Mutating a minibinder against a KilA-N domain protein

The starting design was a helical minibinder of 76 residues, modelled against a KilA-N domain-containing protein from Enterobacterales. Every structure and outcome described here was computed, and none was tested by experiment.

Target sequence: MANHVMGYGAPKNHSHLAIEGIFVRRDAAGRFCLNDFQRAAGGEERHNPNRWLRSEMAAQLITELTPDMAFAPVDVVRGGINPGTYACKELVYAYAMWISAAFNLKVIRTFDAVQNTMTTLTSDRIQAGVDLSPGLDTT

Starting design: SELSSNQRANLIVEAADAYKAGNSKMLEKVIQFIKEVGKKEKDEIISIIKSFIKMAKEYGDEESVEALEYVLRAVQ

Predicted starting complex, target first:
Amino acid sequence: MANHVMGYGAPKNHSHLAIEGIFVRRDAAGRFCLNDFQRAAGGEERHNPNRWLRSEMAAQLITELTPDMAFAPVDVVRGGINPGTYACKELVYAYAMWISAAFNLKVIRTFDAVQNTMTTLTSDRIQAGVDLSPGLDTT
Amino acid sequence: SELSSNQRANLIVEAADAYKAGNSKMLEKVIQFIKEVGKKEKDEIISIIKSFIKMAKEYGDEESVEALEYVLRAVQ
Repeated sequence: MANHVMGYGAPKNHSHLAIEGIFVRRDAAGRFCLNDFQRAAGGEERHNPNRWLRSEMAAQLITELTPDMAFAPVDVVRGGINPGTYACKELVYAYAMWISAAFNLKVIRTFDAVQNTMTTLTSDRIQAGVDLSPGLDTT
Repeated sequence: SELSSNQRANLIVEAADAYKAGNSKMLEKVIQFIKEVGKKEKDEIISIIKSFIKMAKEYGDEESVEALEYVLRAVQ
């Protein structure tokens, strides 16, 4: 049985994400596979998410997030076909910054671009055109 | 003018997610947008779709495989 119990055809959250040619995995709780972000950043062993999880910053952030969430902010899966570290969006940003500022910016801009693309494709050009005569020149 | 590789990849993801959500209106908009790009850009999009199908199969993500295969057929 699939782990998600949402209705057939219903969106699971804000959609999947692609970054640097990687289709990023999500678990049933909607957490992101950090190992896929590791691949997107170049796949270096020094960037293994388990190393990041041992940091004081990761521990403190997990502590701050835990009361606010219905699920654990992070889940480490050790078996099956998709072993890896699955983390909420806030932890994705922290992990990406731990890799580098440059990679963190790529991750942030990817999330923003997905949001902007959806806005552009869902926007009604007719409505936007009407809104574009917005009395910018009201003299 | 020309979409970045990252923008192309995430348009594909949006189409697949719309398919899975039963959002026919959004799905049709994204597919139509892809069909209107130039031949070179469309070939790159097809290549990305095929790459994501391979990944989704490796992940055992059958819903994404179905959605991506639909998108692949629809843009060709």

The binder lay across a target loop running from H16 to R25 and a target helix bearing T110, V114 and L121. Its first helix supplied hydrogen bonds from N6, N10 and D17, while its second reached the target through F33. Binder residues V13, F52, M55, Y59 and S64 gathered around the target's F23. Each candidate carried one mutation in the binder and was compared with the baseline, the best design up to that point.

1. Y59D replaced a third-helix tyrosine that lay against target F23 and R25 and hydrogen-bonded to the target's F23 backbone, R39 and, through its own backbone, N82. The prediction was that binding went sharply down. Aspartate touched only target R25, the binder shifted, and its F33 left target L121. A negative charge near arginines apparently could not replace the tyrosine's ring and reach.

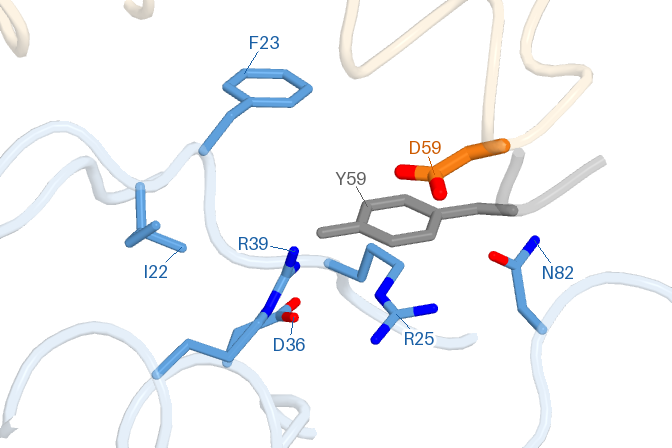
Y59D near target F23, R25, R39 and N82, with the old side chain gray, the new one orange and target residues blue. Dashes in these pictures mark polar contacts in a single prediction; the discussion ignores those that don't recur across predictions.

2. F52L changed a third-helix ring resting on target A18 and F23. As a result, predicted affinity was neither gained nor lost, and the baseline stood. Leucine held target F23 but not A18. In the shifted pose, binder N6 bonded to the target's E20 backbone and binder M26 and V30 met target L121, which may have offset the loss.

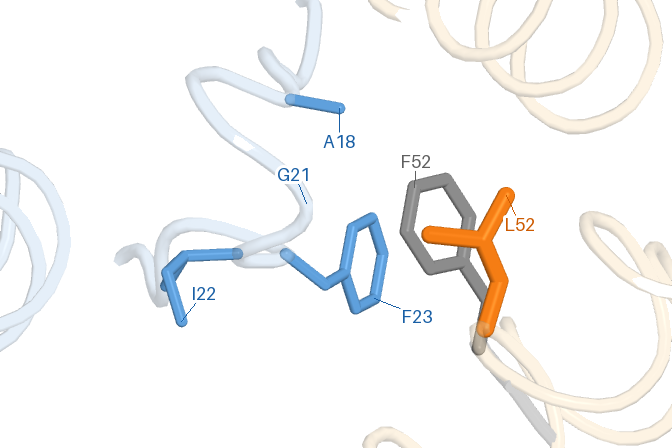
F52L beside target A18 and F23.

3. L11E put an acid in the first helix, where leucine had leaned on target L121. Modelled engagement of the target waned severely. No reliable pose emerged, plausibly because a charge was costly to bury against a nonpolar neighbor.

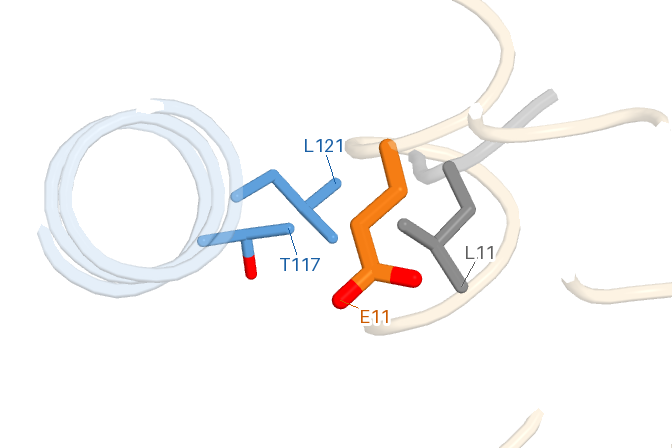
L11E overlaid on the earlier pose, with target T117 and L121.

4. K25R exchanged a second-helix lysine that had no lasting contact with the target. The computed call was that binding went up, and this candidate became the baseline. Arginine made no lasting contact either, but the binder shifted so that its M26 replaced its F33 against target L121. The contacts did not clearly explain the gain.

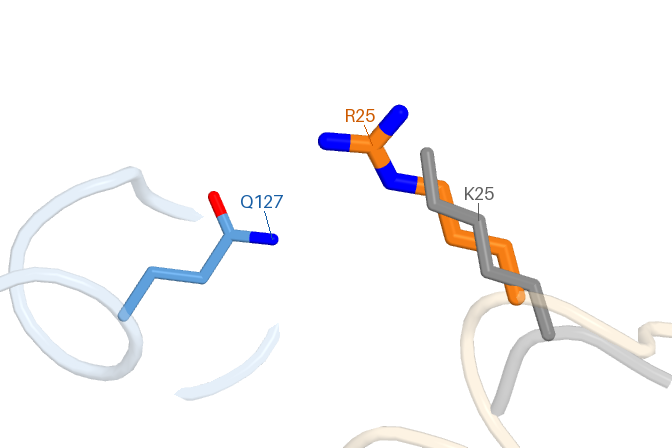
K25R with target Q127.

5. F52M substituted methionine for the ring lying on target A18 and F23. Much predicted affinity was lost as a result. The pose moved, and methionine only grazed those two residues. Since leucine had been tolerated in the earlier baseline, shape probably mattered as well as hydrophobicity, with a flexible, unbranched chain filling the space poorly.

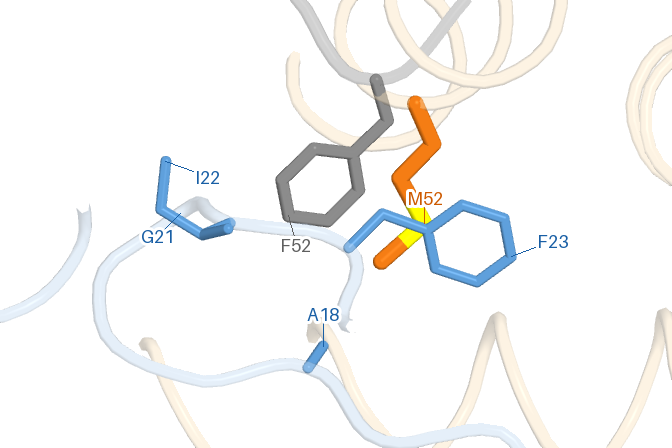
F52M beside target A18 and F23.

6. D61V altered a loop aspartate that, in the current baseline, touched and hydrogen-bonded to target Y8. The variant's expected engagement fell steeply, and it could not be placed with confidence. Valine's side chain cannot make that bond, and its branching may also have strained the binder's loop.

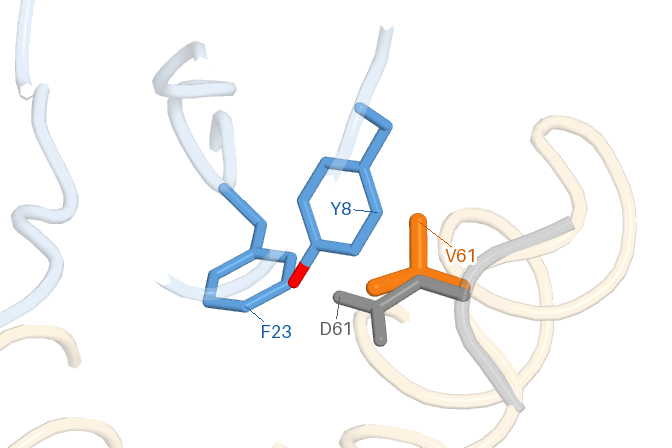
D61V overlaid on the earlier pose, with target Y8 and F23.

7. D17L replaced a first-helix aspartate that sat against target S15 and H16, bonding to both the backbone and side chain of the histidine. Binding was predicted to be far down. Leucine touched target H14 and H16 but formed neither bond, suggesting that nonpolar contact was a poor substitute at this polar edge.

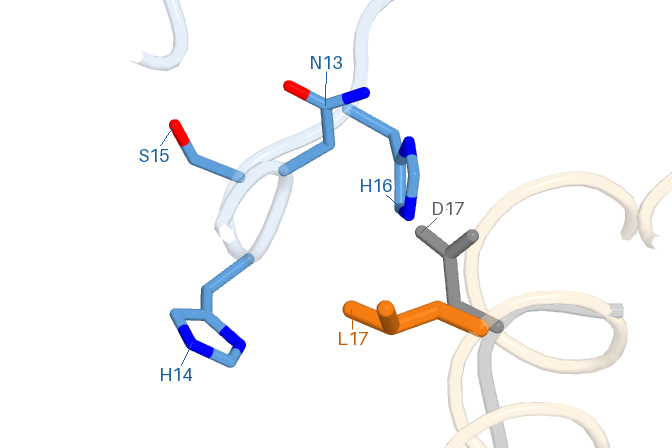
D17L with target H14, S15 and H16.

8. L11R changed a leucine that now only brushed target T117 and L121. The result was a large loss of computed affinity, with no dependable pose. Both charges had now fared badly here. So light a contact hardly explained this, and the leucine may also have supported the binder's own helical packing.

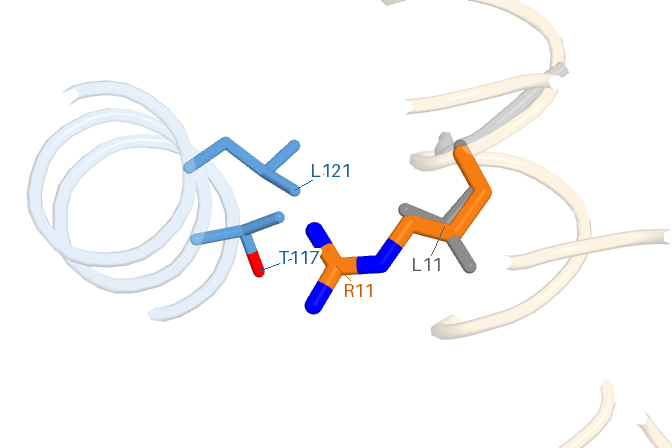
L11R overlaid on the earlier pose, with target T117 and L121.

9. E36S shortened a second-helix glutamate that had no regular partner on the target. Engagement weakened in the model. Serine also found no partner, although the pose shifted and binder F33 returned to target L121. The contacts left the decline unexplained; serine's lower preference for helices was one possible cause.

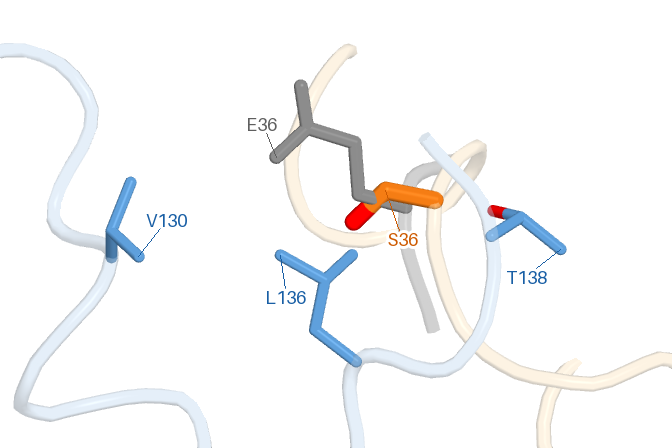
E36S with target V130, L136 and T138.

10. N10I replaced a first-helix asparagine that bonded to the target's A18 backbone and nestled against target A18 and V114. The prediction put binding well below the baseline. The binder moved, and isoleucine settled on target A113, V114 and T117. These contacts seemingly could not repay the lost hydrogen bond to the loop.

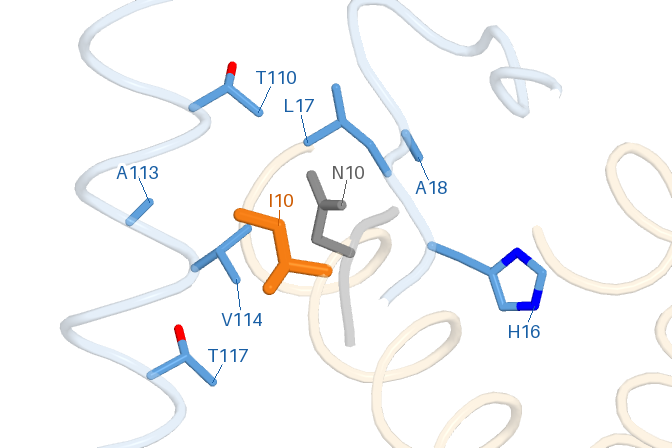
N10I among target A18, A113, V114 and T117.

11. Y59R put arginine in place of the tyrosine linking target F23, R25, R39 and N82. As a result, predicted affinity was lost, though not drastically. Arginine kept the bonds to the target's F23 backbone and N82, still touched target R25, and formed a salt bridge with target D36. However, it gave up the packing on target F23 and the bond to R39, and brought positive charge near both target arginines. Its length probably preserved part of the tyrosine's role.

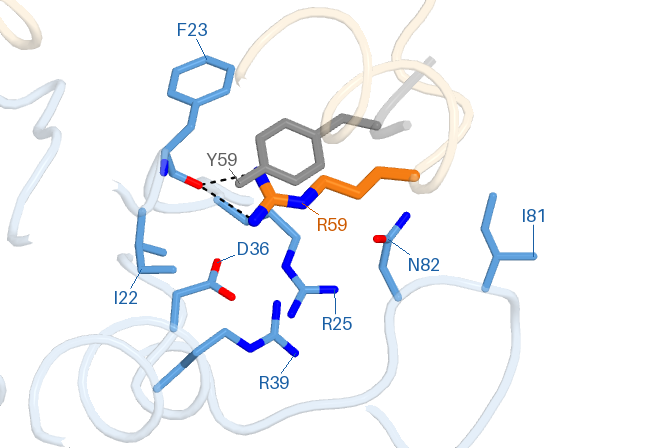
Y59R among target F23, R25, D36, R39 and N82.

12. Y59H set a smaller ring where tyrosine had lain on target F23 and R25 and bonded to R39. Computed engagement waned greatly. Histidine retained only the contact with target R25 and the backbone bond to target N82. Aromatic character alone seemed insufficient without the reach of the tyrosine hydroxyl.

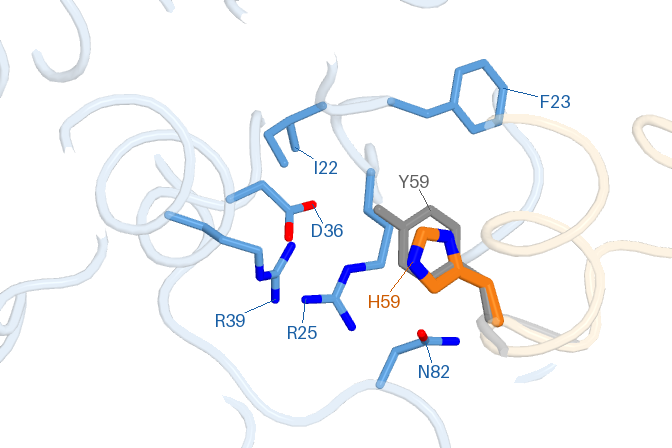
Y59H near target F23, R25, R39 and N82.

13. F52K introduced lysine in place of the phenylalanine covering target A18 and F23. Here the modelled call was that binding went far down. No convincing pose was found, consistent with a flexible, charged side chain being unsuited to this nonpolar patch.

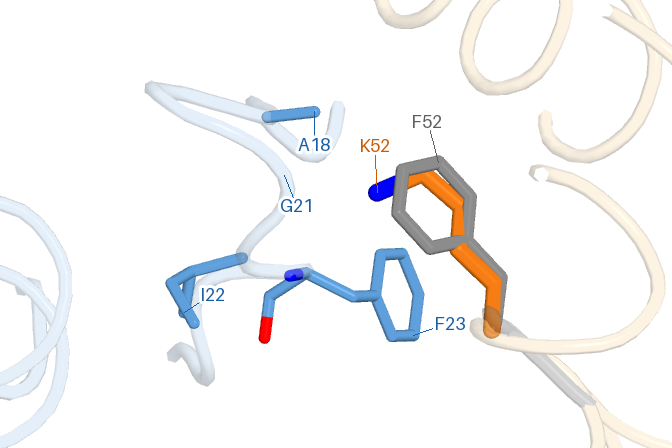
F52K overlaid on the earlier pose, with target A18 and F23.

14. Y59N placed a small amide where tyrosine had bridged target F23, R25 and R39. The mutation cost a great deal of predicted affinity and left the binder's placement uncertain. Asparagine can form hydrogen bonds, but like aspartate it was probably too short to span these partners.

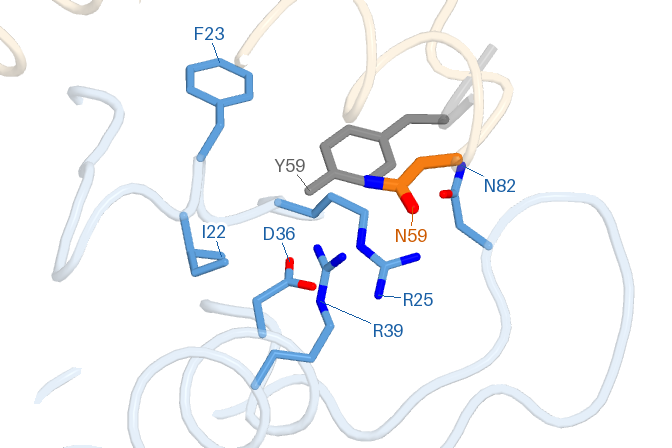
Y59N near target F23, R25 and R39.

15. Y59G removed the side chain that lay across target F23 and R25 and reached R39. Expected engagement dropped steeply, again without a trustworthy pose. Glycine offered nothing for packing and may also have loosened the binder's third helix.

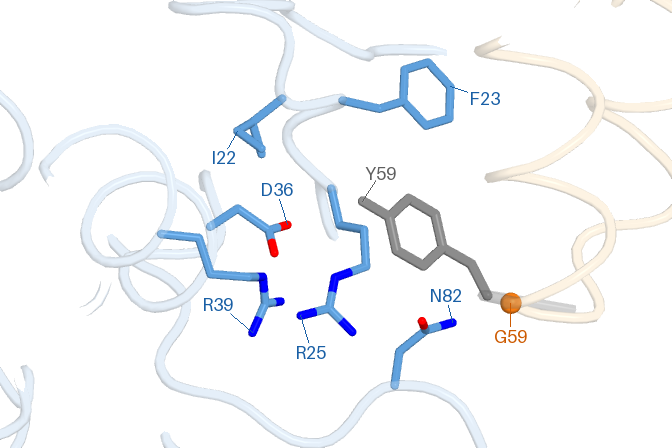
Y59G near target F23, R25 and R39.

16. M55H changed a third-helix methionine resting on target I22 and F23. Binding was predicted to be sharply down. Histidine kept target I22 but lost F23, while the shifted pose brought binder V13 onto target L17. A rigid, polar ring probably fitted this hydrophobic surface less well than methionine.

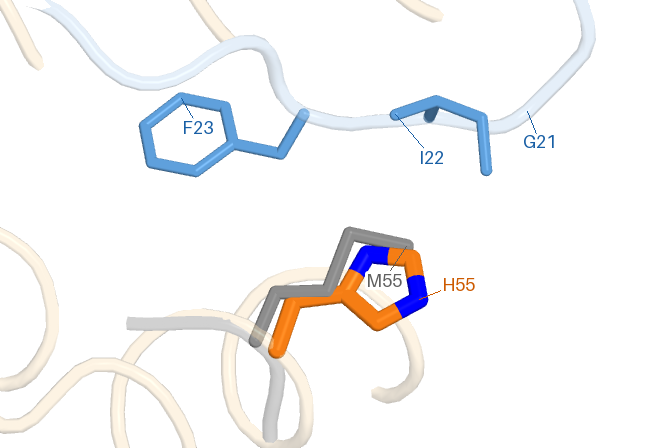
M55H beside target I22 and F23.

17. L68F enlarged a fourth-helix leucine that made no consistent contact with the target. As a result, predicted affinity was gained, and the candidate became the baseline. Phenylalanine reached target F23. The pose also adjusted, bringing binder V13 onto target L17 and binder F33 back onto target L121 in place of M26. The larger ring likely extended the hydrophobic enclosure of the target's F23.

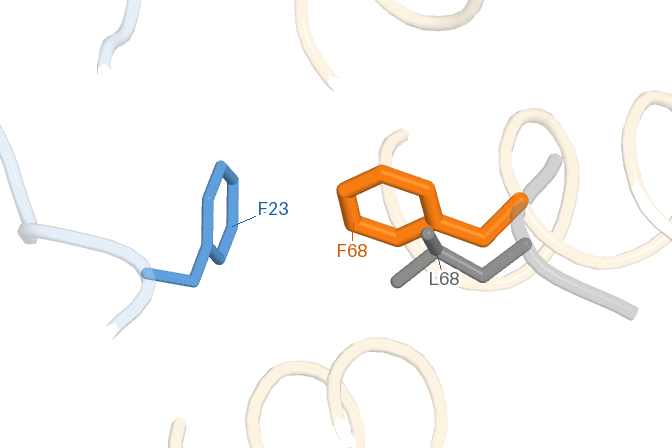
L68F with target F23.

The best design overall carried K25R and L68F and was predicted to bind far better than the start. Its interface was modelled with confidence, with binder M26 on target M118 and binder F33 on target L121 and L132.

Final design: SELSSNQRANLIVEAADAYKAGNSRMLEKVIQFIKEVGKKEKDEIISIIKSFIKMAKEYGDEESVEAFEYVLRAVQ

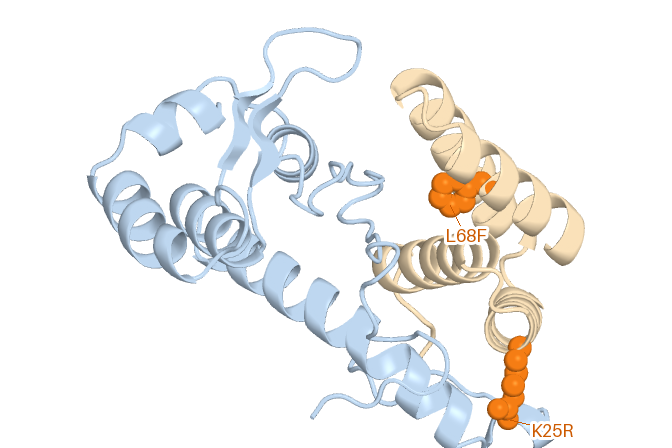
The final complex, with the target pale blue, the binder pale orange and the side chains that differ from the start shown as orange spheres.

The predictions favored a binder that enclosed target F23 with well-fitted nonpolar side chains: phenylalanine or leucine at binder position 52, methionine at 55 and phenylalanine at 68, alongside V13. At position 59 they favored tyrosine, which combined packing with far-reaching hydrogen bonds and outperformed every replacement tried. Along the target loop they favored polar partners, binder N10 for the A18 backbone and binder D17 for H16. Binder L11, R25, E36 and D61 were also preferred, although their roles were less clear.

The models argued against charge at binder positions 11 and 52, methionine at 52, histidine at 55 and shorter side chains at 59. They also disfavored trading the hydrogen bonds at positions 10, 17 and 61 for hydrophobic bulk.